Target, a TonB C-terminal domain-containing protein from Bacteroidota (possibly one domain of it): MKTASCLIICMLYLGFVHSYSQTNQQVTIQQEAQFPGGDQALIKYLYENMHWPEDIKGNVIDDQCMISLDVRADSMVENIVFLKKVGYGIDQQISELLKRKKFVPSIQNNIPVKMNIMLTIPIQYRKK

Starting binder, a nanobody (VHH): EVQLVESGGGLVQAGGSLRLSCVASGIGANLEFAAWYRQPPGNERDWVATILGDELYYADSVKGRFTVSRDNAKNTLYLQMNSLEPEDTATYYCWDAYNRIWGQGTLVTVSS

Structure prediction before any mutation:
């Protein structure tokens, strides 16, 4: 073992050097923020609760909605920003439905914390 | 602290073109995941275009007329706006998806 390793353990992980030279904390994520039951449950929840548009171009929507949002440590959703919209009033409905649900918050170092997540929601609908 | 500064807005006649720039600065600044939004006078912000790495997405109202691109060396996001219409009049905002921040906006006015 190198003597620099022992001195670095004594000095590298002495609280002063470690505290001052590393501004970023190592984080162990035990749980990422998510919709309860995961992506399949999210898609089911949205599809069961949306009102599908009557006036679409053609007979089919085959698109995706992409959303950035924050899941607070208290499970509430905030700061919804769309990165891709589908239109037809679908985007607004999804936003409202997401706000009604408590999400599972991120757990980092055994503490619930606010976490941003990105959702990609397939929008597949065939006009009857 | 990451900051975004938009520029390139101004007055242009219908059918004209403008190129908007969004420069990101500060530690941790990057525009790999970013979007353009616009807020027409008296209206809500509305999504225009998004870049996610190599993927590009456009609102239907701007497809074929607007092009988003990025210059990583300059930490700059661009919005090339062609065939401008009066309905494109708005304040245009850059949004950084990673740092969750907005720029100050740049006003685009398209006269008929």
């Amino acid at each position: 073992m190198k003597t620099a390793s022992c001195l670095i353990i004594c000095m590298l992980y002495l609280g002063f050097v470690h505290s001052y030279s590393q501004t970023n904390q190592q984080v162990t994520i035990q749980q990422e923020a998510q919709f309860p039951g995961g992506d399949q449950a999210l898609i089911k929840y949205l599809y069961e609760n949306m009102h599908w548009p009557e006036d679409i171009k053609g007979n089919v929507i085959d698109d995706q909605c992409m959303i950035s949002l924050d899941v607070r440590a208290d499970s509430m959703v905030e700061n919804i920003v769309f990165l891709k919209k589908v239109g037809y009033g679908i985007d607004q409905q999804i936003s409202e439905l997401l706000k009604r649900k408590k999400f599972v918050p991120s757990i980092q170092n055994n503490i619930p914390v606010k976490m941003n997540i990105m959702l990609t929601i397939p929008i597949q609908y065939r006009k009857k | 602290e990451v900051q975004l500064v938009e520029s390139g807005g101004g007055l242009v006649q219908a059918g004209g073109s403008l190129r908007l720039s969004c420069v990101a600065s500060g530690i941790g600044a990057n525009l790999e995941f970013a979007a353009w939004y616009r807020q027409p006078p008296g209206n809500e912000r509305d999504w225009v275009a998004t870049i996610l790495g190599d993927e590009l997405y456009y609102a239907d109202s701007v497809k074929g007329r607007f092009t988003v691109s990025r210059d990583n060396a300059k930490n700059t996001l661009y919005l090339q706006m062609n065939s401008l219409e009066p309905e494109d009049t708005a304040t245009y905002y850059c949004w950084d998806a990673y740092n969750r921040i907005w720029g100050q906006g740049t006003l685009v006015t398209v006269s008929s």

The site lay mainly on β-strands of the target, where Met66, Val81, Leu83 and Met118 offered nonpolar surface. It also included basic Lys84 and Lys85, acidic Asp70, and polar residues such as Ser68 and Asn116. All structures were computed, and every outcome reflected a predicted interface score rather than a measurement. Numbering is sequential along each chain and follows no antibody scheme.

In the starting binder's framework, Tyr37 rested on target Val81 and hydrogen-bonded to the Phe82 backbone, while Asp46 formed a salt bridge with target Lys85. Binder Trp47 lay along target Leu83, Lys84 and Lys85 and hydrogen-bonded to the Leu83 backbone. The binder's complementarity-determining regions (CDRs) contributed Thr50, Leu52 and Tyr57 from CDR2, and Trp95 and Arg100 from CDR3. Each mutant was made from the running best, initially this starting binder.

## Mutant 1: Trp95Tyr

Trp95Tyr, in CDR3, was predicted to be deleterious. The tryptophan had packed against target Val81 and Leu83, whereas the mutant could not be placed with confidence. Tyrosine retained an aromatic ring, but its hydroxyl may have been poorly suited to these aliphatic neighbours.

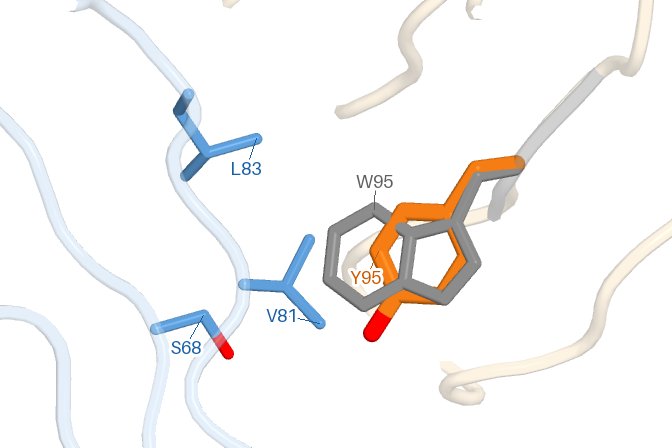
Trp95Tyr overlaid on the earlier pose, with the old side chain in gray, the new one in orange, and target Ser68, Val81 and Leu83 in blue. In every panel, a dashed line is a polar contact in that particular model; the description keeps to bonds found in a majority of the models.

## Mutant 2: Trp95Asn

The Trp95Asn mutant was predicted to bind more weakly than the running best. No reliable pose emerged. A short, polar amide was probably a poor replacement for the ring that had covered target Val81 and Leu83, whose side chains offer no hydrogen-bond partners.

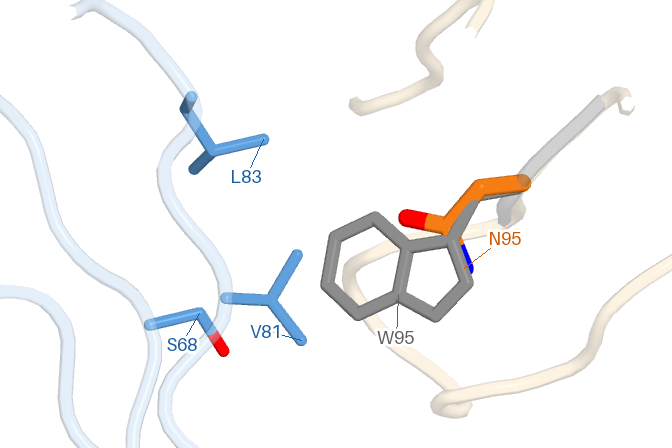
Trp95Asn superposed on the earlier pose, beside target Ser68, Val81 and Leu83.

## Mutant 3: Arg100Phe

Arg100Phe, also in CDR3, was expected to reduce affinity. The arginine had formed a salt bridge with target Asp70 and leaned on Asn116; the mutant's placement was uncertain. A bulky nonpolar ring plausibly made a poor partner for this polar part of the site.

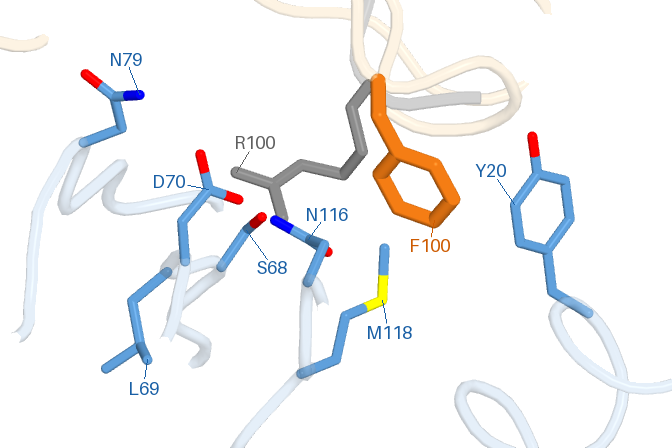
Arg100Phe among target residues including Ser68, Asp70, Asn79 and Asn116.

## Mutant 4: Ala35Arg

With Ala35Arg in CDR1, the nanobody was less likely to bind, by the model. The alanine had only grazed target Leu83, and the mutant gave no dependable complex. There may have been too little room for a long, charged side chain beside that leucine.

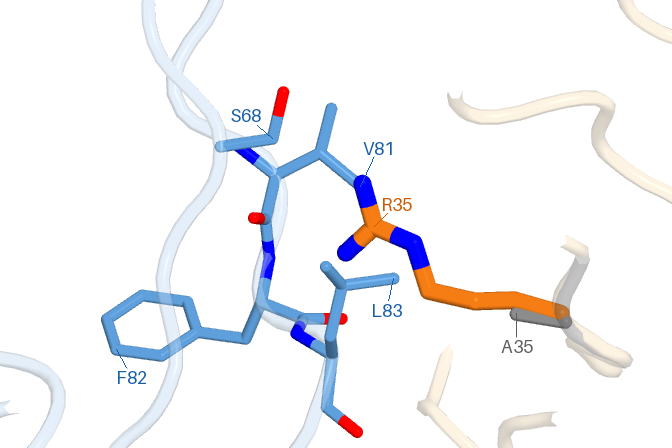
Ala35Arg laid onto the earlier pose, near target Ser68, Val81, Phe82 and Leu83.

## Mutant 5: Tyr57Arg

The CDR2 substitution Tyr57Arg was inferior by the score. The tyrosine had lain against target Met66 and Lys84, but the arginine's contacts could not be assigned. An aromatic face suits methionine and the aliphatic stem of lysine, while a positive charge might have been repelled by Lys84.

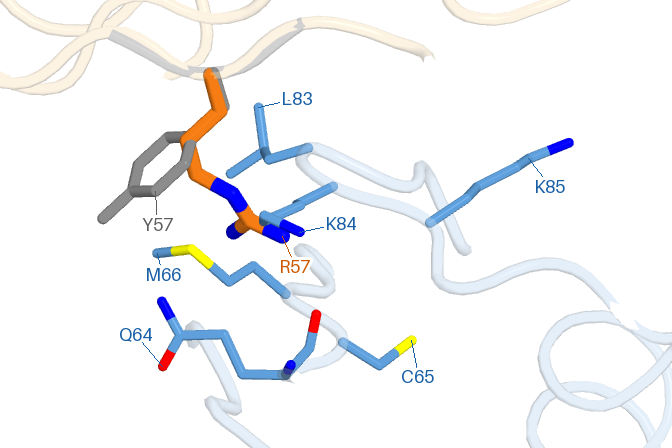
Tyr57Arg on the earlier pose, with nearby target residues including Gln64, Met66 and Lys84.

## Mutant 6: Tyr57Gly

Weaker binding was predicted for Tyr57Gly. Glycine left no side chain to meet target Met66 and Lys84, and the model found no convincing arrangement. Lost packing could explain both this result and that for arginine, although added backbone flexibility may also have mattered here.

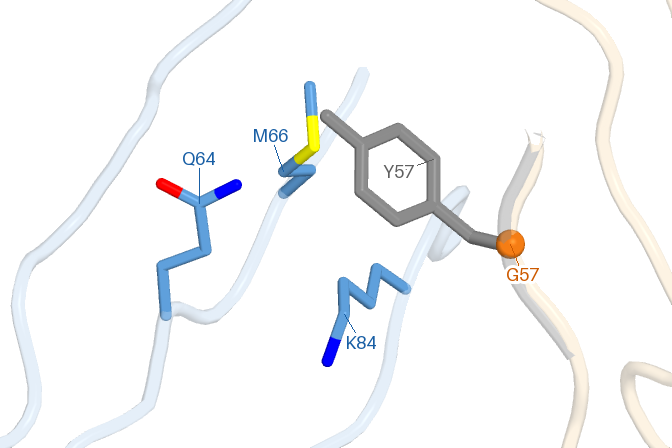
Tyr57Gly overlaid on the earlier pose, next to target Gln64, Met66 and Lys84.

## Mutant 7: Trp95Gln

Trp95Gln was expected to lower affinity. No trustworthy pose showed what replaced the tryptophan's contacts with target Val81 and Leu83. Glutamine reaches farther than asparagine but is similarly polar, so the result again suggested a preference for nonpolar surface at this position.

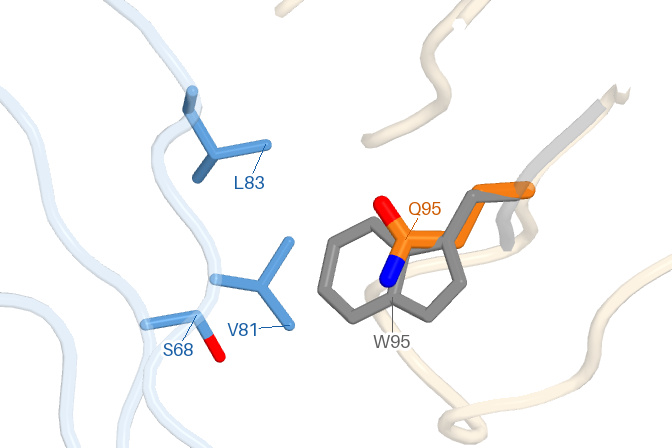
Trp95Gln superposed on the earlier pose, with target Ser68, Val81 and Leu83.

## Mutant 8: Glu55Arg+Tyr57Phe

The CDR2 pair Glu55Arg+Tyr57Phe was predicted to be deleterious. Binder Glu55 had made no persistent target contact, while Tyr57 had touched target Met66 and Lys84. The mutant's pose was unresolved, and the effect of the charge reversal could not be separated from that of removing the hydroxyl.

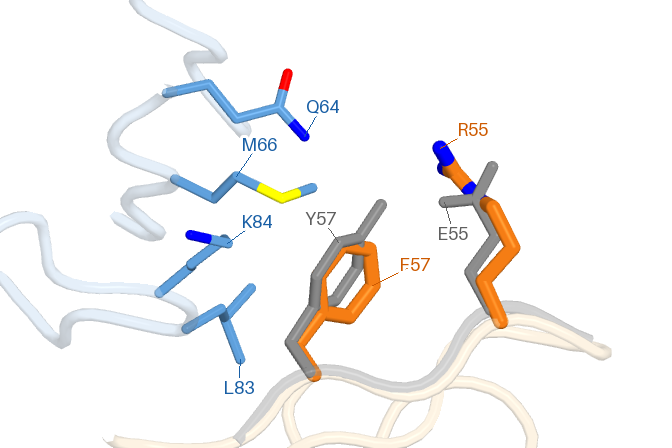
Glu55Arg+Tyr57Phe on the earlier pose, with target Gln64, Met66, Leu83 and Lys84.

## Mutant 9: Arg100Trp

By the model, Arg100Trp made binding less likely. The mutant was not reliably positioned on the target. Like phenylalanine, the large indole probably fitted poorly where a flexible, polar side chain had met target Asp70 and Asn116.

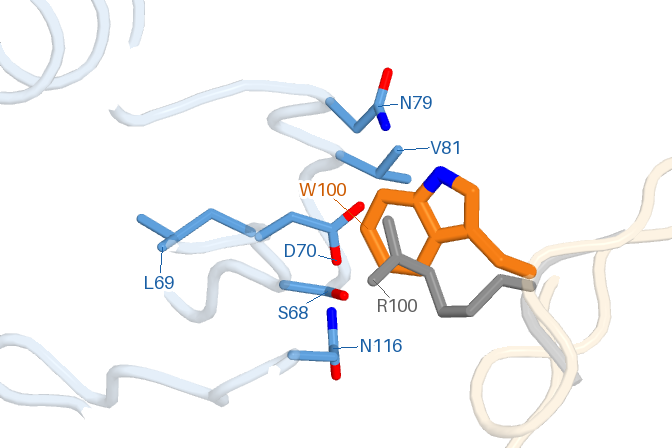
Arg100Trp laid onto the earlier pose, near target residues including Asp70, Asn79 and Asn116.

## Mutant 10: Leu52Phe+Arg100Pro

Leu52Phe+Arg100Pro was inferior to the running best by the score. Binder Leu52 had contacted target Met66, and Arg100 had paired with target Asp70; the new contacts were uncertain. Proline lacks a polar side chain and might have distorted CDR3, but neither substitution was tested alone.

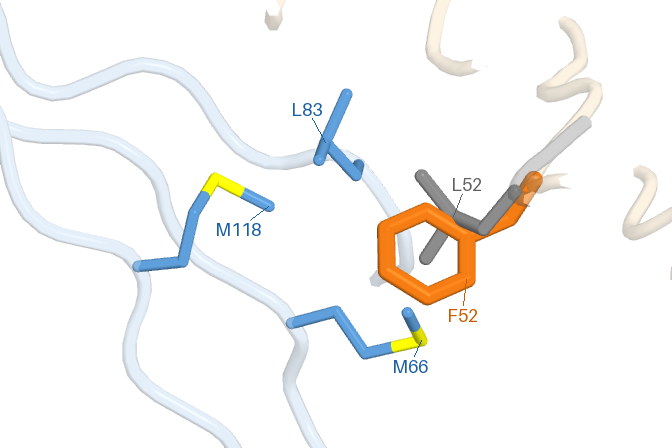
The Leu52Phe substitution beside target Met66, Leu83 and Met118.

## Mutant 11: Tyr57His+Arg100His

Reduced affinity was expected for Tyr57His+Arg100His, which yielded no credible pose. Histidine offered less surface than tyrosine to target Met66 and Lys84 and, being mostly uncharged, was unlikely to reproduce arginine's interaction with target Asp70. Either substitution, or both, could have been responsible.

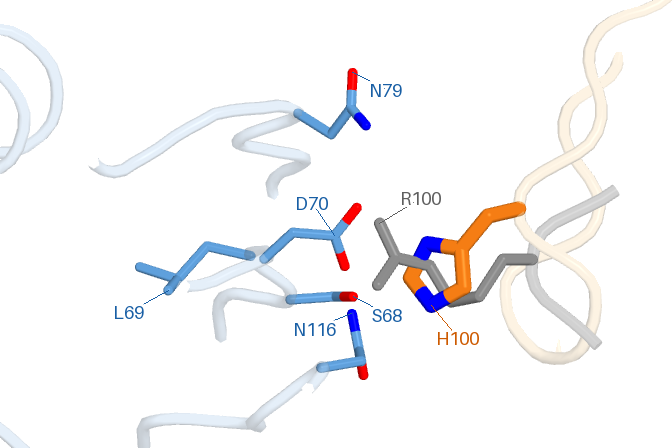
The Arg100His substitution with target Ser68, Leu69, Asp70, Asn79 and Asn116.

## Mutant 12: Arg100Tyr

The Arg100Tyr mutant was predicted to bind more weakly, and its orientation remained in doubt. A hydroxyl apparently did not make a large ring suitable beside target Asp70 and Asn116. Phenylalanine, tryptophan and tyrosine had now each been disfavored here as single substitutions.

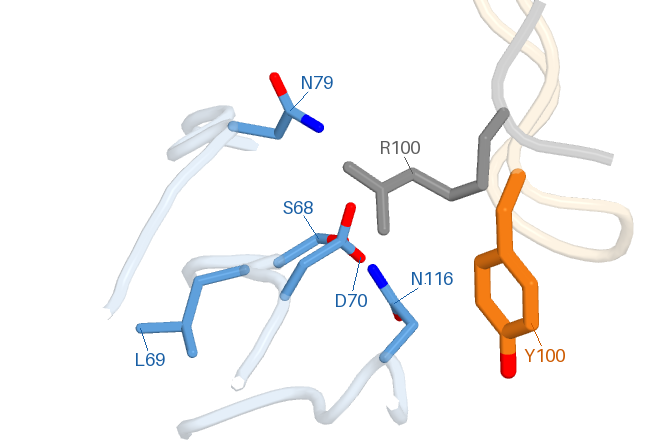
Arg100Tyr beside target Ser68, Leu69, Asp70, Asn79 and Asn116.

## Mutant 13: Thr50Ile

Thr50Ile, in CDR2, was predicted to be deleterious. The threonine had both packed against target Leu83 and hydrogen-bonded to its backbone. The mutant could not be modelled securely in the complex, but isoleucine is larger and lacks a hydroxyl, so crowding or loss of that bond was a reasonable explanation.

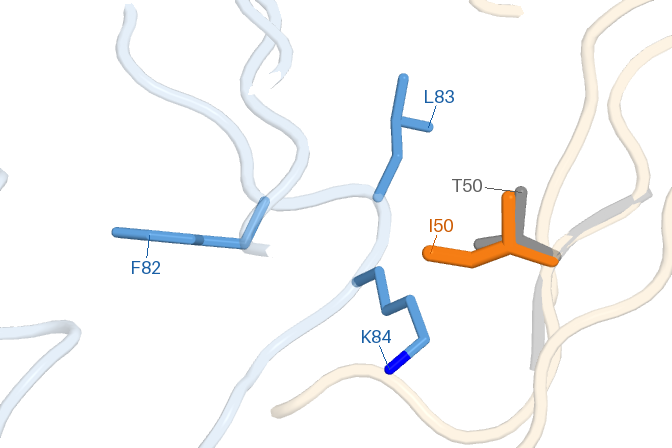
Thr50Ile overlaid on the earlier pose, alongside target Phe82, Leu83 and Lys84.

## Mutant 14: Thr50Asn+Arg100Tyr

The Thr50Asn+Arg100Tyr mutant was less likely to bind, by the model. Without a dependable pose, it was unclear whether asparagine preserved the hydrogen bond to target Leu83. Tyrosine in place of the arginine at target Asp70 had already been unfavorable alone, so little could be inferred about Thr50Asn. The starting binder remained the running best.

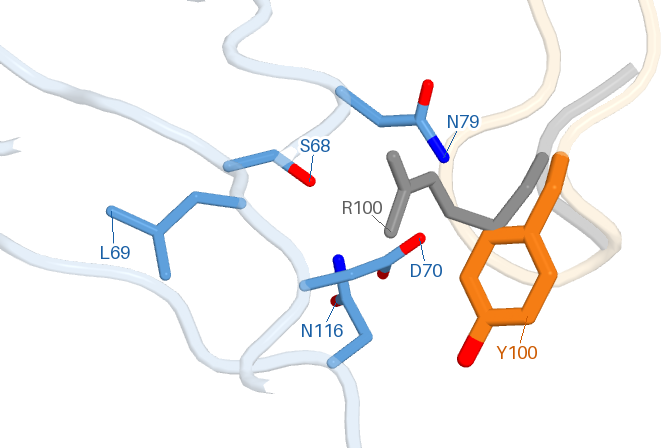
The Arg100Tyr substitution on the earlier pose, with target Ser68, Leu69, Asp70, Asn79 and Asn116.

## Mutant 15: Tyr98Glu

Tyr98Glu, in CDR3, was predicted to be beneficial. It exchanged an aromatic side chain for an acidic one, but neither engaged the target consistently, so the contacts did not explain the gain. This mutant became the running best, and Glu98 was carried forward.

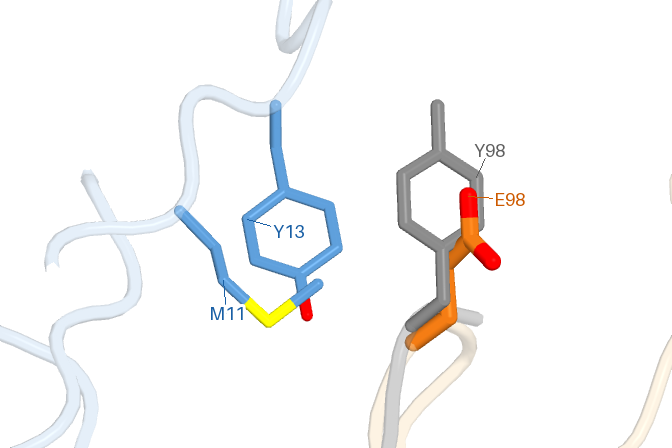
Tyr98Glu shown with target Met11 and Tyr13.

## Mutant 16: Leu52Phe+Arg100Thr

Leu52Phe+Arg100Thr was expected to enhance affinity greatly over the running best. In CDR2, Phe52 kept the leucine's contact with target Met66 and also reached Leu83. In CDR3, Thr100 still touched target Asn116, but the salt bridge to Asp70 was gone, showing that it was dispensable in this combination.

The ring may have covered the nonpolar patch more fully, while a small polar residue suited the surroundings of target Asn116. Leu52Phe had been unfavorable when paired with Arg100Pro, although that mutant also lacked Glu98. Neither substitution could be credited alone, and both were retained.

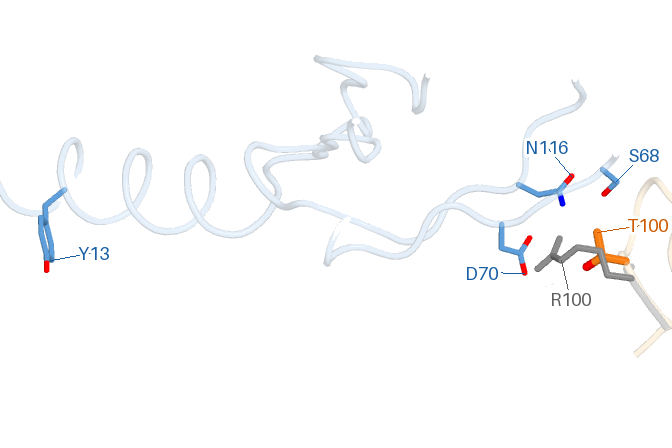
The Arg100Thr substitution with target Tyr13, Ser68, Asp70 and Asn116.

## Mutant 17: Trp95Phe

With Trp95Phe added, the nanobody was predicted to bind more tightly, and it became the running best. Trp95 had by then been touching target Ser68 as well as Val81 and Leu83; Phe95 kept only the nonpolar contacts. The pose shifted, bringing binder Phe33 and Phe52 against target Met118 and giving binder Ala97 a backbone hydrogen bond to target Asn116, while Thr100 no longer packed against that asparagine.

A smaller, wholly nonpolar ring may have let the binder settle differently while still covering Val81 and Leu83. This agreed with the results for the more polar tyrosine, asparagine and glutamine, although those were tested in the starting binder.

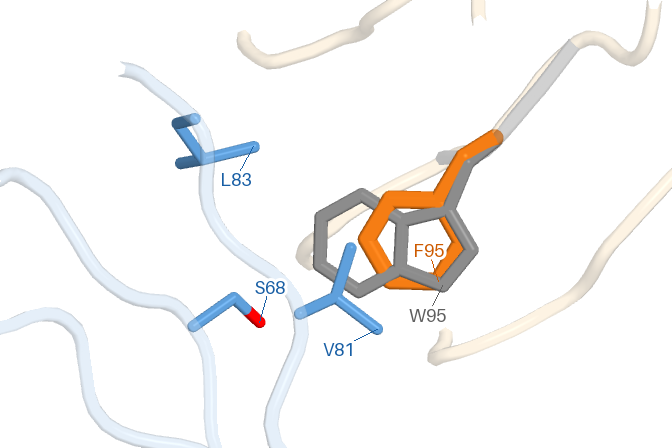
Trp95Phe with the previous binder laid onto the new pose, beside target Ser68, Val81 and Leu83.

## Mutant 18: Phe33Pro

Phe33Pro, in CDR1, was inferior by the score and was not kept. Proline preserved the contact with target Met118 and added one with Leu83, but binder Phe52 lost its own contact with that leucine. The small ring may have been a poor exchange for aromatic packing, or may have constrained the loop unfavorably.

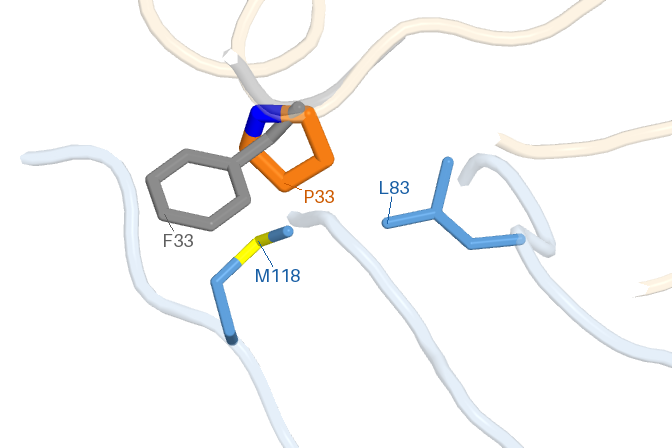
Phe33Pro next to target Leu83 and Met118.

## The final design

The best design overall was mutant 17, carrying Leu52Phe+Trp95Phe+Tyr98Glu+Arg100Thr. It was far superior to the starting binder by the score, and its interface was predicted with confidence.

Final sequence: EVQLVESGGGLVQAGGSLRLSCVASGIGANLEFAAWYRQPPGNERDWVATIFGDELYYADSVKGRFTVSRDNAKNTLYLQMNSLEPEDTATYYCFDAENTIWGQGTLVTVSS

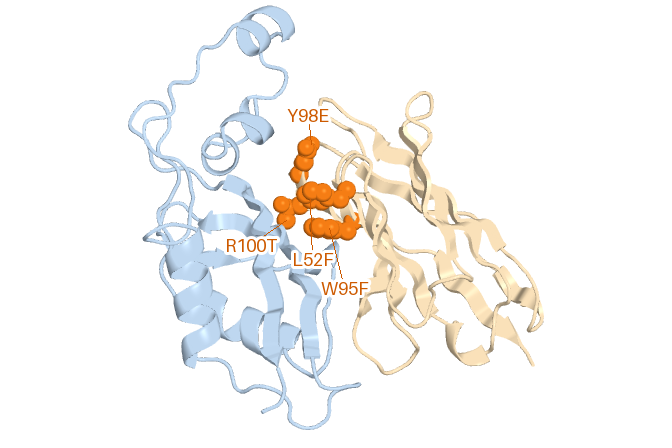
The whole final complex, with the target in pale blue, the binder in pale orange, and side chains that differ from the start as orange spheres.

## What the predictions favored

The predictions favored nonpolar coverage of the target's strands, centred on Leu83. Binder Phe52 spanned target Met66, Leu83 and Met118, and Phe95 covered target Val81 and Leu83. Around them, binder Phe33 met target Met118, Ala97 met Leu83 and Met118, Tyr57 met Met66 and Lys84, and Trp102 met Val81.

Polar contacts complemented this packing. Binder Thr50 hydrogen-bonded to the target Leu83 backbone, and Ala97 made its backbone hydrogen bond to target Asn116. In the final complex, binder Thr100 hydrogen-bonded to target Asp70 and Asn116 and lay against Asp70 and Asn79. The framework residues Tyr37, Asp46 and Trp47 kept their original contacts, although no substitution tested their importance.

The predictions disfavored tyrosine or an amide at binder position 95, large aromatics at 100, arginine or glycine at 57, isoleucine at 50, arginine at 35 and proline at 33. They favored a binder with phenylalanine at 33, 52 and 95, tyrosine at 57, a small residue at 35, compact hydroxyl-bearing side chains at 50 and 100, and, for reasons the contacts did not reveal, glutamate at 98.